# Minibinder designs against a bacterial Hsp90 ATPase activator homologue

The target is a bacterial Activator of Hsp90 ATPase homologue 1/2-like C-terminal domain-containing protein.

Target sequence: MNEYVQGKDVRVQVTVGAPVERAFQVFTEQAHRWWPAPYRIGAGGERTDLVIEPKPGGRWYEVTDDGAECAWGTVLEWDAPHHLALSWAITPAFRPETDGAKASRVDVAFTADGPNRTVVTLVHSGLERHGSGWEQARDALAADGAWPGVLGSYAAVTDAV

Starting binder: DEFEEKREFFFEKIKETIEYYREQLEEYGSNPRSRRRFLRSFRHQLRFFLFLFYQFFLKKIRR

The predicted pose of the binder on its target:
Amino acid sequence: MNEYVQGKDVRVQVTVGAPVERAFQVFTEQAHRWWPAPYRIGAGGERTDLVIEPKPGGRWYEVTDDGAECAWGTVLEWDAPHHLALSWAITPAFRPETDGAKASRVDVAFTADGPNRTVVTLVHSGLERHGSGWEQARDALAADGAWPGVLGSYAAVTDAV
Amino acid sequence: DEFEEKREFFFEKIKETIEYYREQLEEYGSNPRSRRRFLRSFRHQLRFFLFLFYQFFLKKIRR
């Protein structure tokens, strides 16, 4: 039984050694630093940026060295520094999803646990909206090297700054 | 050929993972908590790509 699977959802939690404002800032403004480089959705060359635009309706996308952009989703909610919601417009095959109705949802909550500690909780829900292959995608995203490892990298950057 | 393309894909992902975590440890590894977290993430991400390669290989054998 995978400890990160919660019914249809994936839930991962990490505690970082930073105040909530800094934990939110690193997550939203420094994603290129902590999102592992080999985890690409777009085709093409080397990723040079990973951008989350800081507003509802904003874009979430990767940029490659030729200047091309590959959308990952949109910003659904922006409640700085406590909560962010993103759509996940990425198919179960980990390619761009062109049908917005099939996008799932990622919620990230930032809860102060003291002046220099923040609990960061990620919940990936609505995965069944993707249709065929969604259970395999959930299980892949819940693997130690997927969301848990990605948040581990996020925490590593956050702890060092 | 499809098998050779997949083998090259996974080999490249393993190389990218090694290089990525080398760079992260160089930049952030002086902080002991950060070093532990990157080493753990590195181990998990290597296993993730090896698992994907293994699943692909088993499917090819079973065809």
């Amino acid at each position: 039984m995978n400890e990160y699977v919660q019914g249809k959802d994936v839930r991962v939690q990490v505690t970082v050694g930073a105040p909530v404002e800094r934990a939110f800032q690193v997550f939203t403004e420094q994603a290129h630093r902590w999102w592992p480089a080999p985890y690409r959705i777009g085709a093409g060359g080397e990723r040079t940026d990973l951008v989350i635009e800081p507003k509802p309706g904003g874009r979430w996308y990767e940029v490659t060295d030729d200047g091309a952009e590959c959308a990952w989703g949109t910003v659904l909610e922006w409640d700085a520094p406590h909560h962010l919601a993103l759509s996940w417009a990425i198919t179960p095959a980990f390619r761009p999803e062109t049908d917005g109705a099939k996008a799932s949802r990622v919620d990230v909550a930032f809860t102060a646990d003291g002046p220099n500690r923040t609990v960061v909780t990620l919940v990936h829900s609505g995965l069944e909206r993707h249709g065929s292959g969604w259970e395999q995608a959930r299980d892949a995203l819940a693997a130690d090297g997927a969301w848990p490892g990605v948040l581990g990298s996020y925490a590593a950057v956050t702890d060092a700054v | 050929d499809e098998f050779e393309e997949k083998r090259e894909f996974f080999f490249e992902k393993i190389k990218e993972t090694i290089e990525y975590y080398r760079e992260q440890l160089e930049e952030y590894g002086s902080n002991p908590r950060s070093r532990r977290r990157f080493l753990r993430s590195f181990r998990h991400q290597l296993r993730f790509f090896l698992f994907l390669f293994y699943q692909f290989f088993l499917k090819k054998i079973r065809r």

Every structure and effect described here comes from computational prediction, and none has been measured.

## Design 1

E16→H/S41→N is predicted to weaken binding. On binder helix 1, H16 adds contact with target A37. On helix 2, N41 keeps serine's hydrogen bond to the target G149 backbone and also reaches G152 and S153. However, binder Y20 and Y21 lose hydrogen bonds to the target's R33 backbone and S153, which may outweigh those gains. The starting binder remains the template.

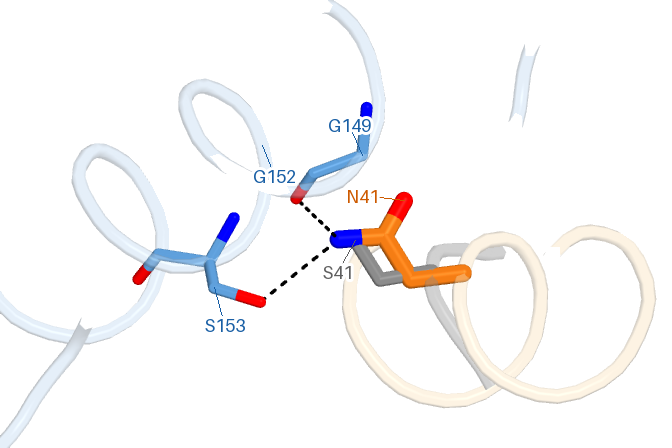
S41→N beside target G149, G152 and S153, with the old side chain gray, the new one orange and target residues blue. In every panel, a dashed line is a polar contact in that particular model; the text goes by what most predictions agree on, which may be fewer bonds.

## Design 2

With Y20→F/H44→D, predicted affinity rises sharply. Binder F20 gives up tyrosine's hydrogen bonds to the target R33 and W34 backbone and lies against W35, P36 and A37, a patch that plausibly suits a nonpolar ring. On helix 2, D44 sits against target D144 despite their like charges, so its contacts offer no explanation. Neither change can be credited alone, and both enter the template.

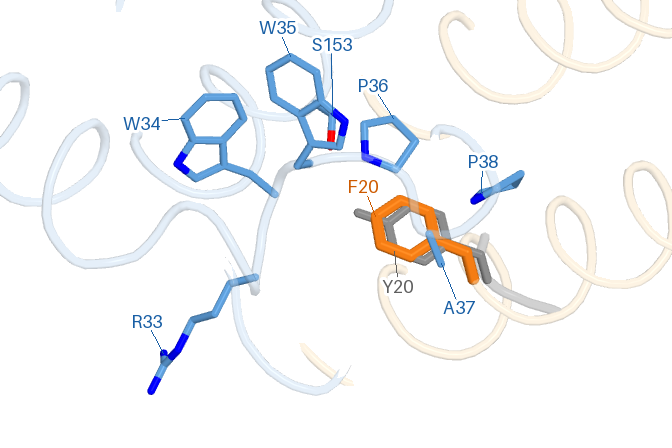
Y20→F with target R33 through P38 and S153.

## Design 3

S34→A/F38→L gives a better predicted binder. Both helix 2 residues still touch target A156, although A34 loses serine's backbone hydrogen bonds and L38 no longer reaches target S153. Binder Y21 regains a hydrogen bond to S153 that it lost in design 2, perhaps because leucine leaves more room. This becomes the template.

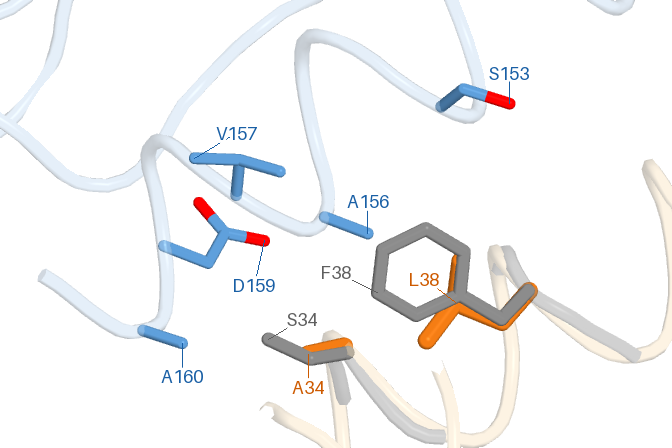
S34→A/F38→L near target S153, A156, V157, D159 and A160.

## Design 4

Predicted binding is essentially unchanged by K6→A/E16→Q. Binder position 6 has no steady target contact either way. Q16 still rests on target P38 but loses glutamate's salt bridge to R40, while binder K13 is no longer near that arginine. Lost attraction and relieved repulsion may cancel. The template stays.

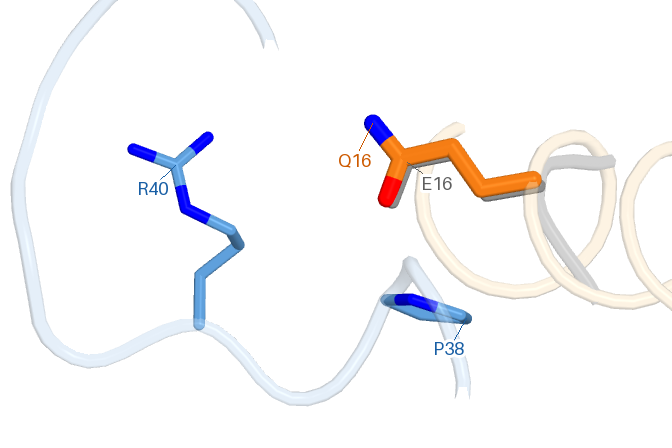
E16→Q beside target P38 and R40.

## Design 5

E16→Q/L52→M also leaves predicted affinity about level, and neither change is kept. Binder Q16 again touches target P38 without the R40 salt bridge, which appears dispensable. Neither leucine nor methionine at helix 2 position 52 steadily contacts the target.

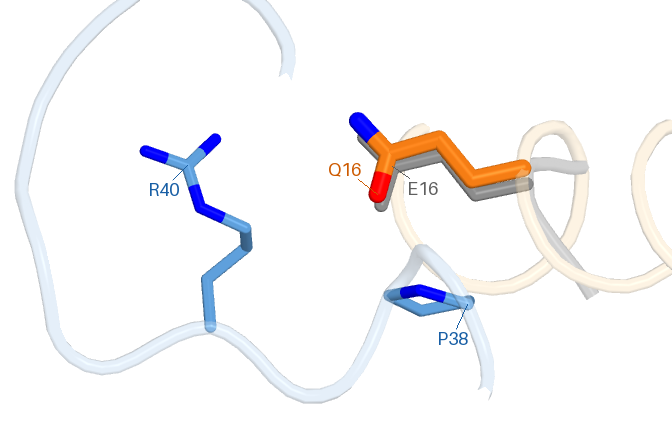
E16→Q with target P38 and R40.

## Design 6

E16→Y/D44→L is expected to hurt badly and is dropped. Binder Y16 keeps the target P38 contact and loses the R40 salt bridge, as glutamine does harmlessly. L44 removes the like-charge pairing but puts a hydrophobic group against target D144. Tyrosine's bulk or poorer solvation of that aspartate could be responsible; the contacts do not settle it.

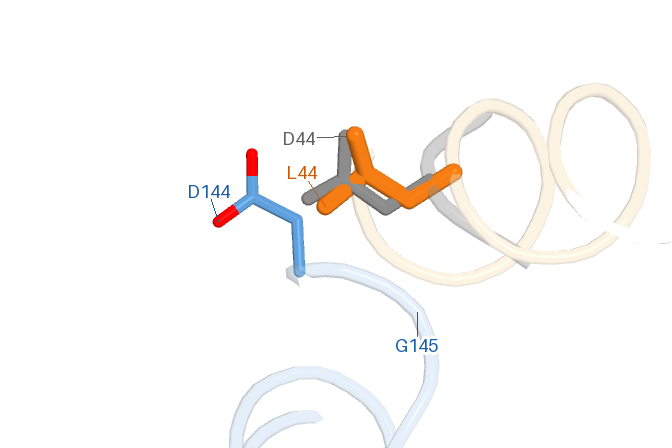
D44→L beside target D144 and G145.

## Design 7

Q24→Y/S41→N is a far poorer predicted binder, so the template stands. On binder helix 1, Y24 adds a hydrogen bond to the target W34 backbone and presses against R33, W34, S153 and V157. N41 gains bonds to target G152 and S153. Meanwhile, binder K13 and F20 lose packing against target P38 and W35, respectively. The larger side chains may displace their neighbours, and N41 now appears in two poorer predictions.

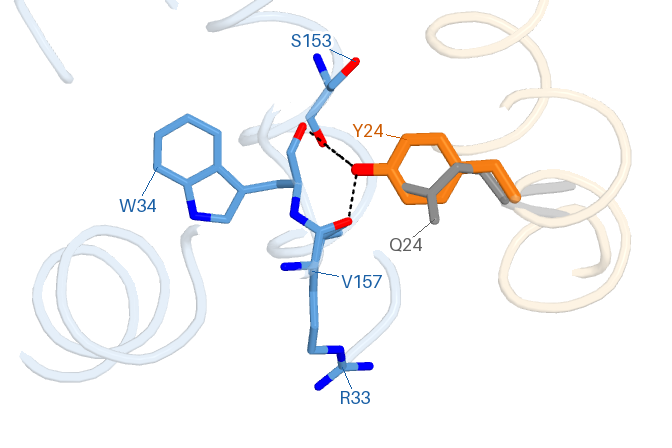
Q24→Y among target R33, W34, S153 and V157.

## Design 8

E16→Q/Q24→M makes little difference to predicted binding and is not retained. Binder Q16 behaves as before. M24 loses glutamine's hydrogen bond to the target R33 backbone and only grazes the nearby residues, while binder F20 gains contact with target W34. That hydrogen bond seems replaceable.

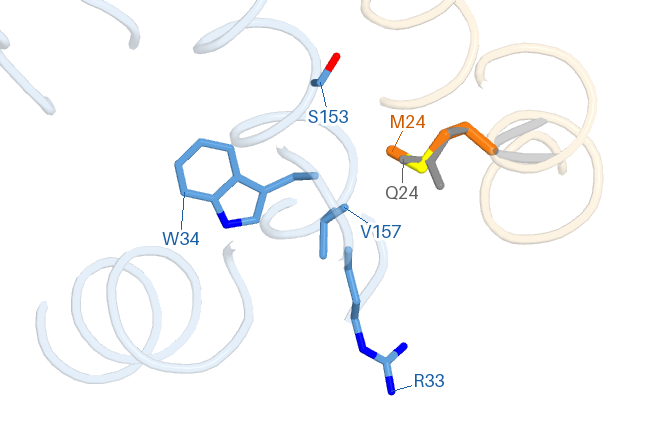
Q24→M among target R33, W34, S153 and V157.

## Design 9

Predicted affinity holds steady with N31→Y/R37→H. In the binder's loop, Y31 trades a hydrogen bond to the target D159 backbone for contact with V161. On helix 2, H37 loses arginine's bond to the target T15 backbone and its D159 salt bridge, but still hydrogen-bonds to D159 and covers A155 and A156. A polar partner for D159 may be enough here. The template is unaltered.

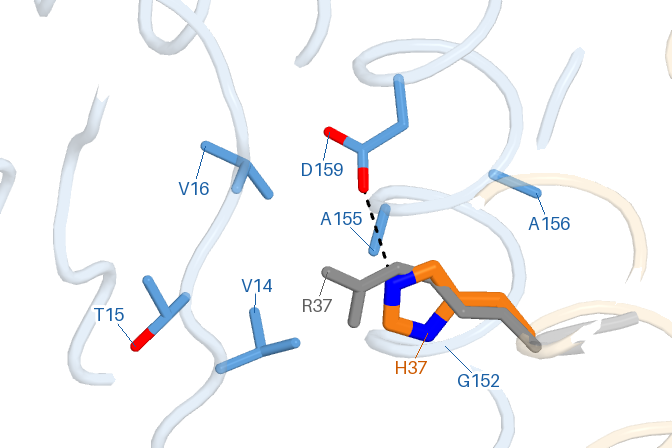
R37→H near target T15, A155, A156 and D159.

## Design 10

E16→Q/S41→A is expected neither to help nor to hurt, and the template stays. Binder Q16 again lacks the salt bridge to target R40. A41 only brushes target G149, without serine's hydrogen bond, and binder Y21 loses its bond to target S153. Small size may matter more than a hydroxyl at position 41.

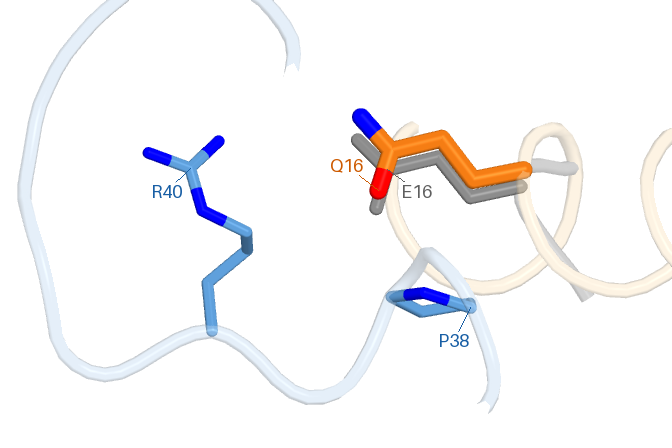
E16→Q next to target P38 and R40.

## Design 11

With Y28→E/L38→A, predicted binding is greatly reduced, and the pair is discarded. The binder cannot be placed reliably, so its new contacts are unknown. In the template, Y28 at the end of helix 1 hydrogen-bonds to target R33 and covers V157 and A160, while L38 meets A156. A carboxylate and a methyl group probably cover this nonpolar helix face poorly.

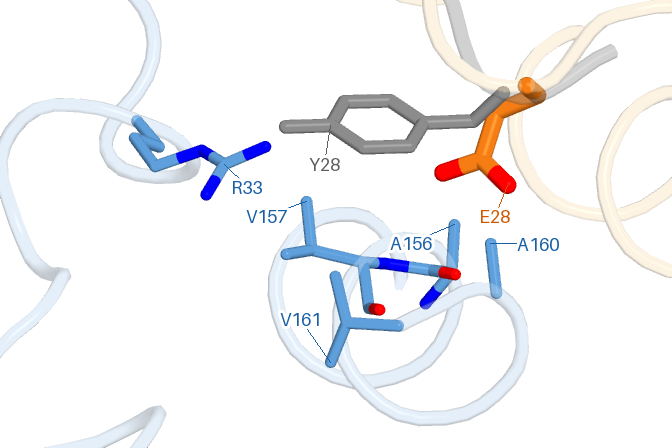
Y28→E laid onto the template's pose, near target R33, A156, V157, A160 and V161.

## Design 12

Predicted affinity falls steeply with E27→D/R37→V, and neither is carried forward. The shorter D27 on binder helix 1 loses the salt bridge to target R33. V37 touches target G152 and A156 but, unlike arginine or histidine, cannot bond to D159. Binder S41 also loses contact with target G149. Removing polar links from both helices is a likely cause.

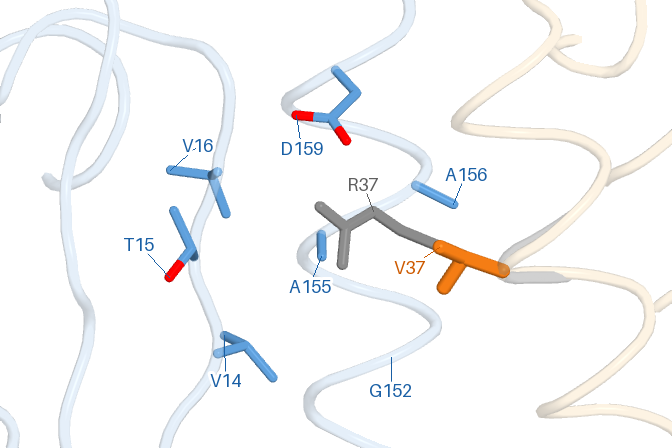
R37→V near target T15, G152, A155, A156 and D159.

## Design 13

F20→H/Y21→F is predicted to weaken binding substantially, leaving the template in place. Binder H20 shifts from target W35 toward P38, and F21, lacking a hydroxyl, loses steady contact with the target. Since Y21's bond to target S153 disappears harmlessly in design 10, the smaller, more polar ring at 20 is the likelier cause, though it is not tested alone.

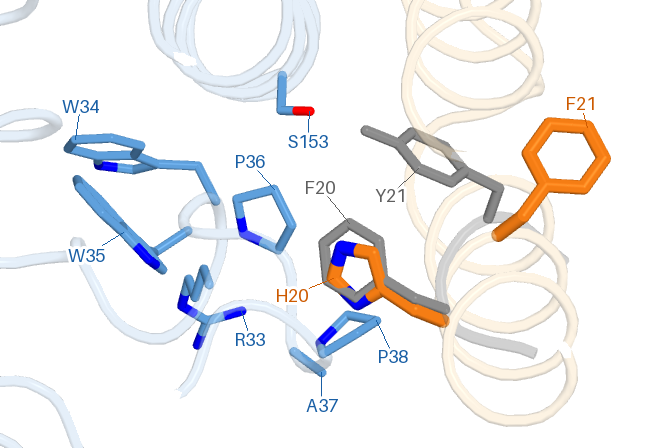
F20→H/Y21→F with target R33 through P38 and S153.

## Design 14

S41→A/L46→V is about as good a predicted binder as the template, which is kept. Binder A41 again sits lightly against target G149, and Y21 loses its bond to target S153. Helix 2 position 46 has no steady target contact with either side chain. This supports alanine being tolerated at 41.

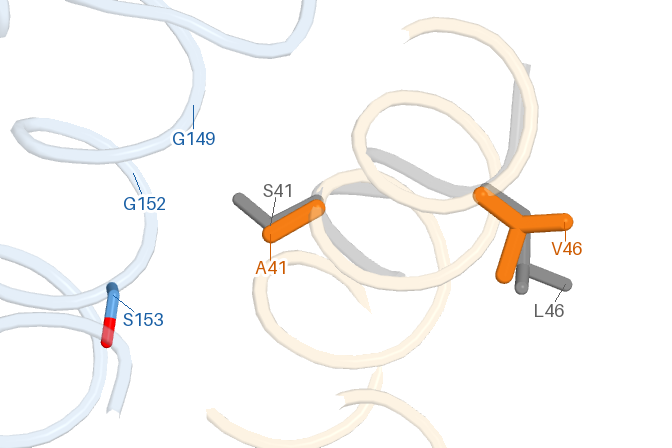
S41→A/L46→V, with target G149, G152 and S153 drawn.

## Design 15

F10→Y/A34→S has no clear effect on predicted affinity and is not adopted. Binder position 10, on helix 1, remains without steady contact. S34 restores hydrogen bonds to the target A156 and A160 backbone, while binder Y21 loses its bond to target S153. Serine and alanine look interchangeable at 34, suggesting that F38→L supplies the predicted gain in design 3.

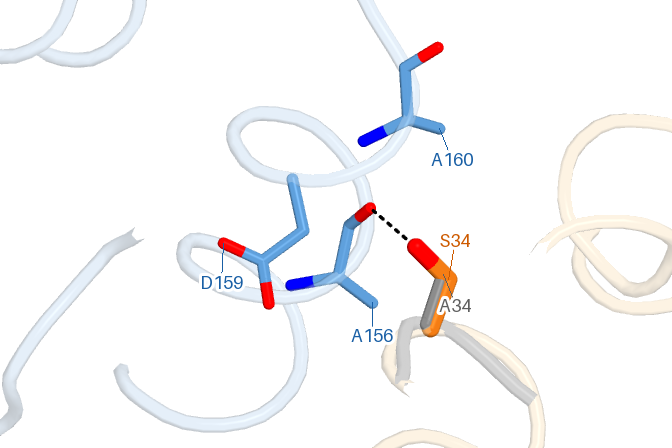
A34→S beside target A156, D159 and A160.

## Design 16

F20→M/A34→E is expected to hurt severely and is rejected. No dependable binding arrangement emerges, so any explanation is tentative. Methionine may not match the binder F20 ring against target W35, P36 and A37. Glutamate at 34 brings bulk and charge to a site beside target A156, near the acidic D159.

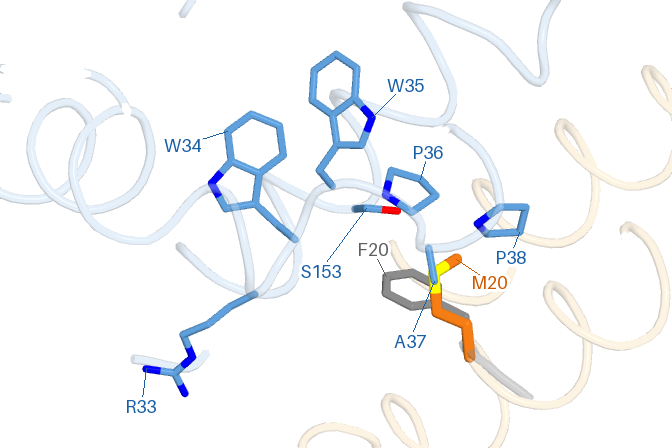
F20→M laid onto the template's pose, with target R33 through P38 and S153.

## What the predictions favor

Design 3 is the best overall, carrying Y20→F/S34→A/F38→L/H44→D. Its predicted binding is much improved over the start, and its interface is modelled with confidence.

Final binder: DEFEEKREFFFEKIKETIEFYREQLEEYGSNPRARRRLLRSFRDQLRFFLFLFYQFFLKKIRR

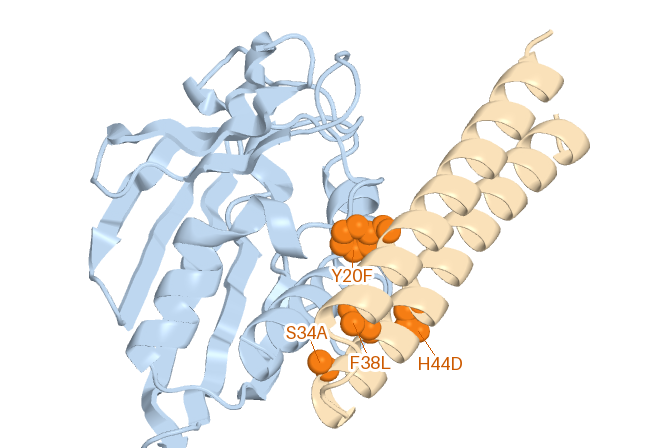
The final complex, with the target pale blue, the binder pale orange and side chains that differ from the start as orange spheres.

The predictions favor nonpolar cover on two target surfaces. On the W35–Y39 loop, binder position 20 does best with phenylalanine, while F48 and F49, never varied, pack against target Y39. On the helix bearing target A156, V157 and A160, the favored binder residues are Y28, L38 and a small alanine or serine at 34.

Around these surfaces, the predictions favor binder E27 for reaching target R33, arginine or histidine at 37 for target D159, and serine or alanine at 41 against target G149. Binder D44 is worth keeping, although its contacts do not explain why. Glutamine at 16 and methionine at 24 are tolerated, as are the changes tried at binder positions 6, 10, 31, 46 and 52.

All changes come in pairs, so blame is uncertain. Still, the predictions argue against enlarging binder position 41, putting tyrosine at 24 or leucine at 44, placing acids at 28 or 34, replacing F20 with histidine or methionine, and removing the polar links at 27 and 37 together. Extra contacts alone do not ensure a better predicted binder.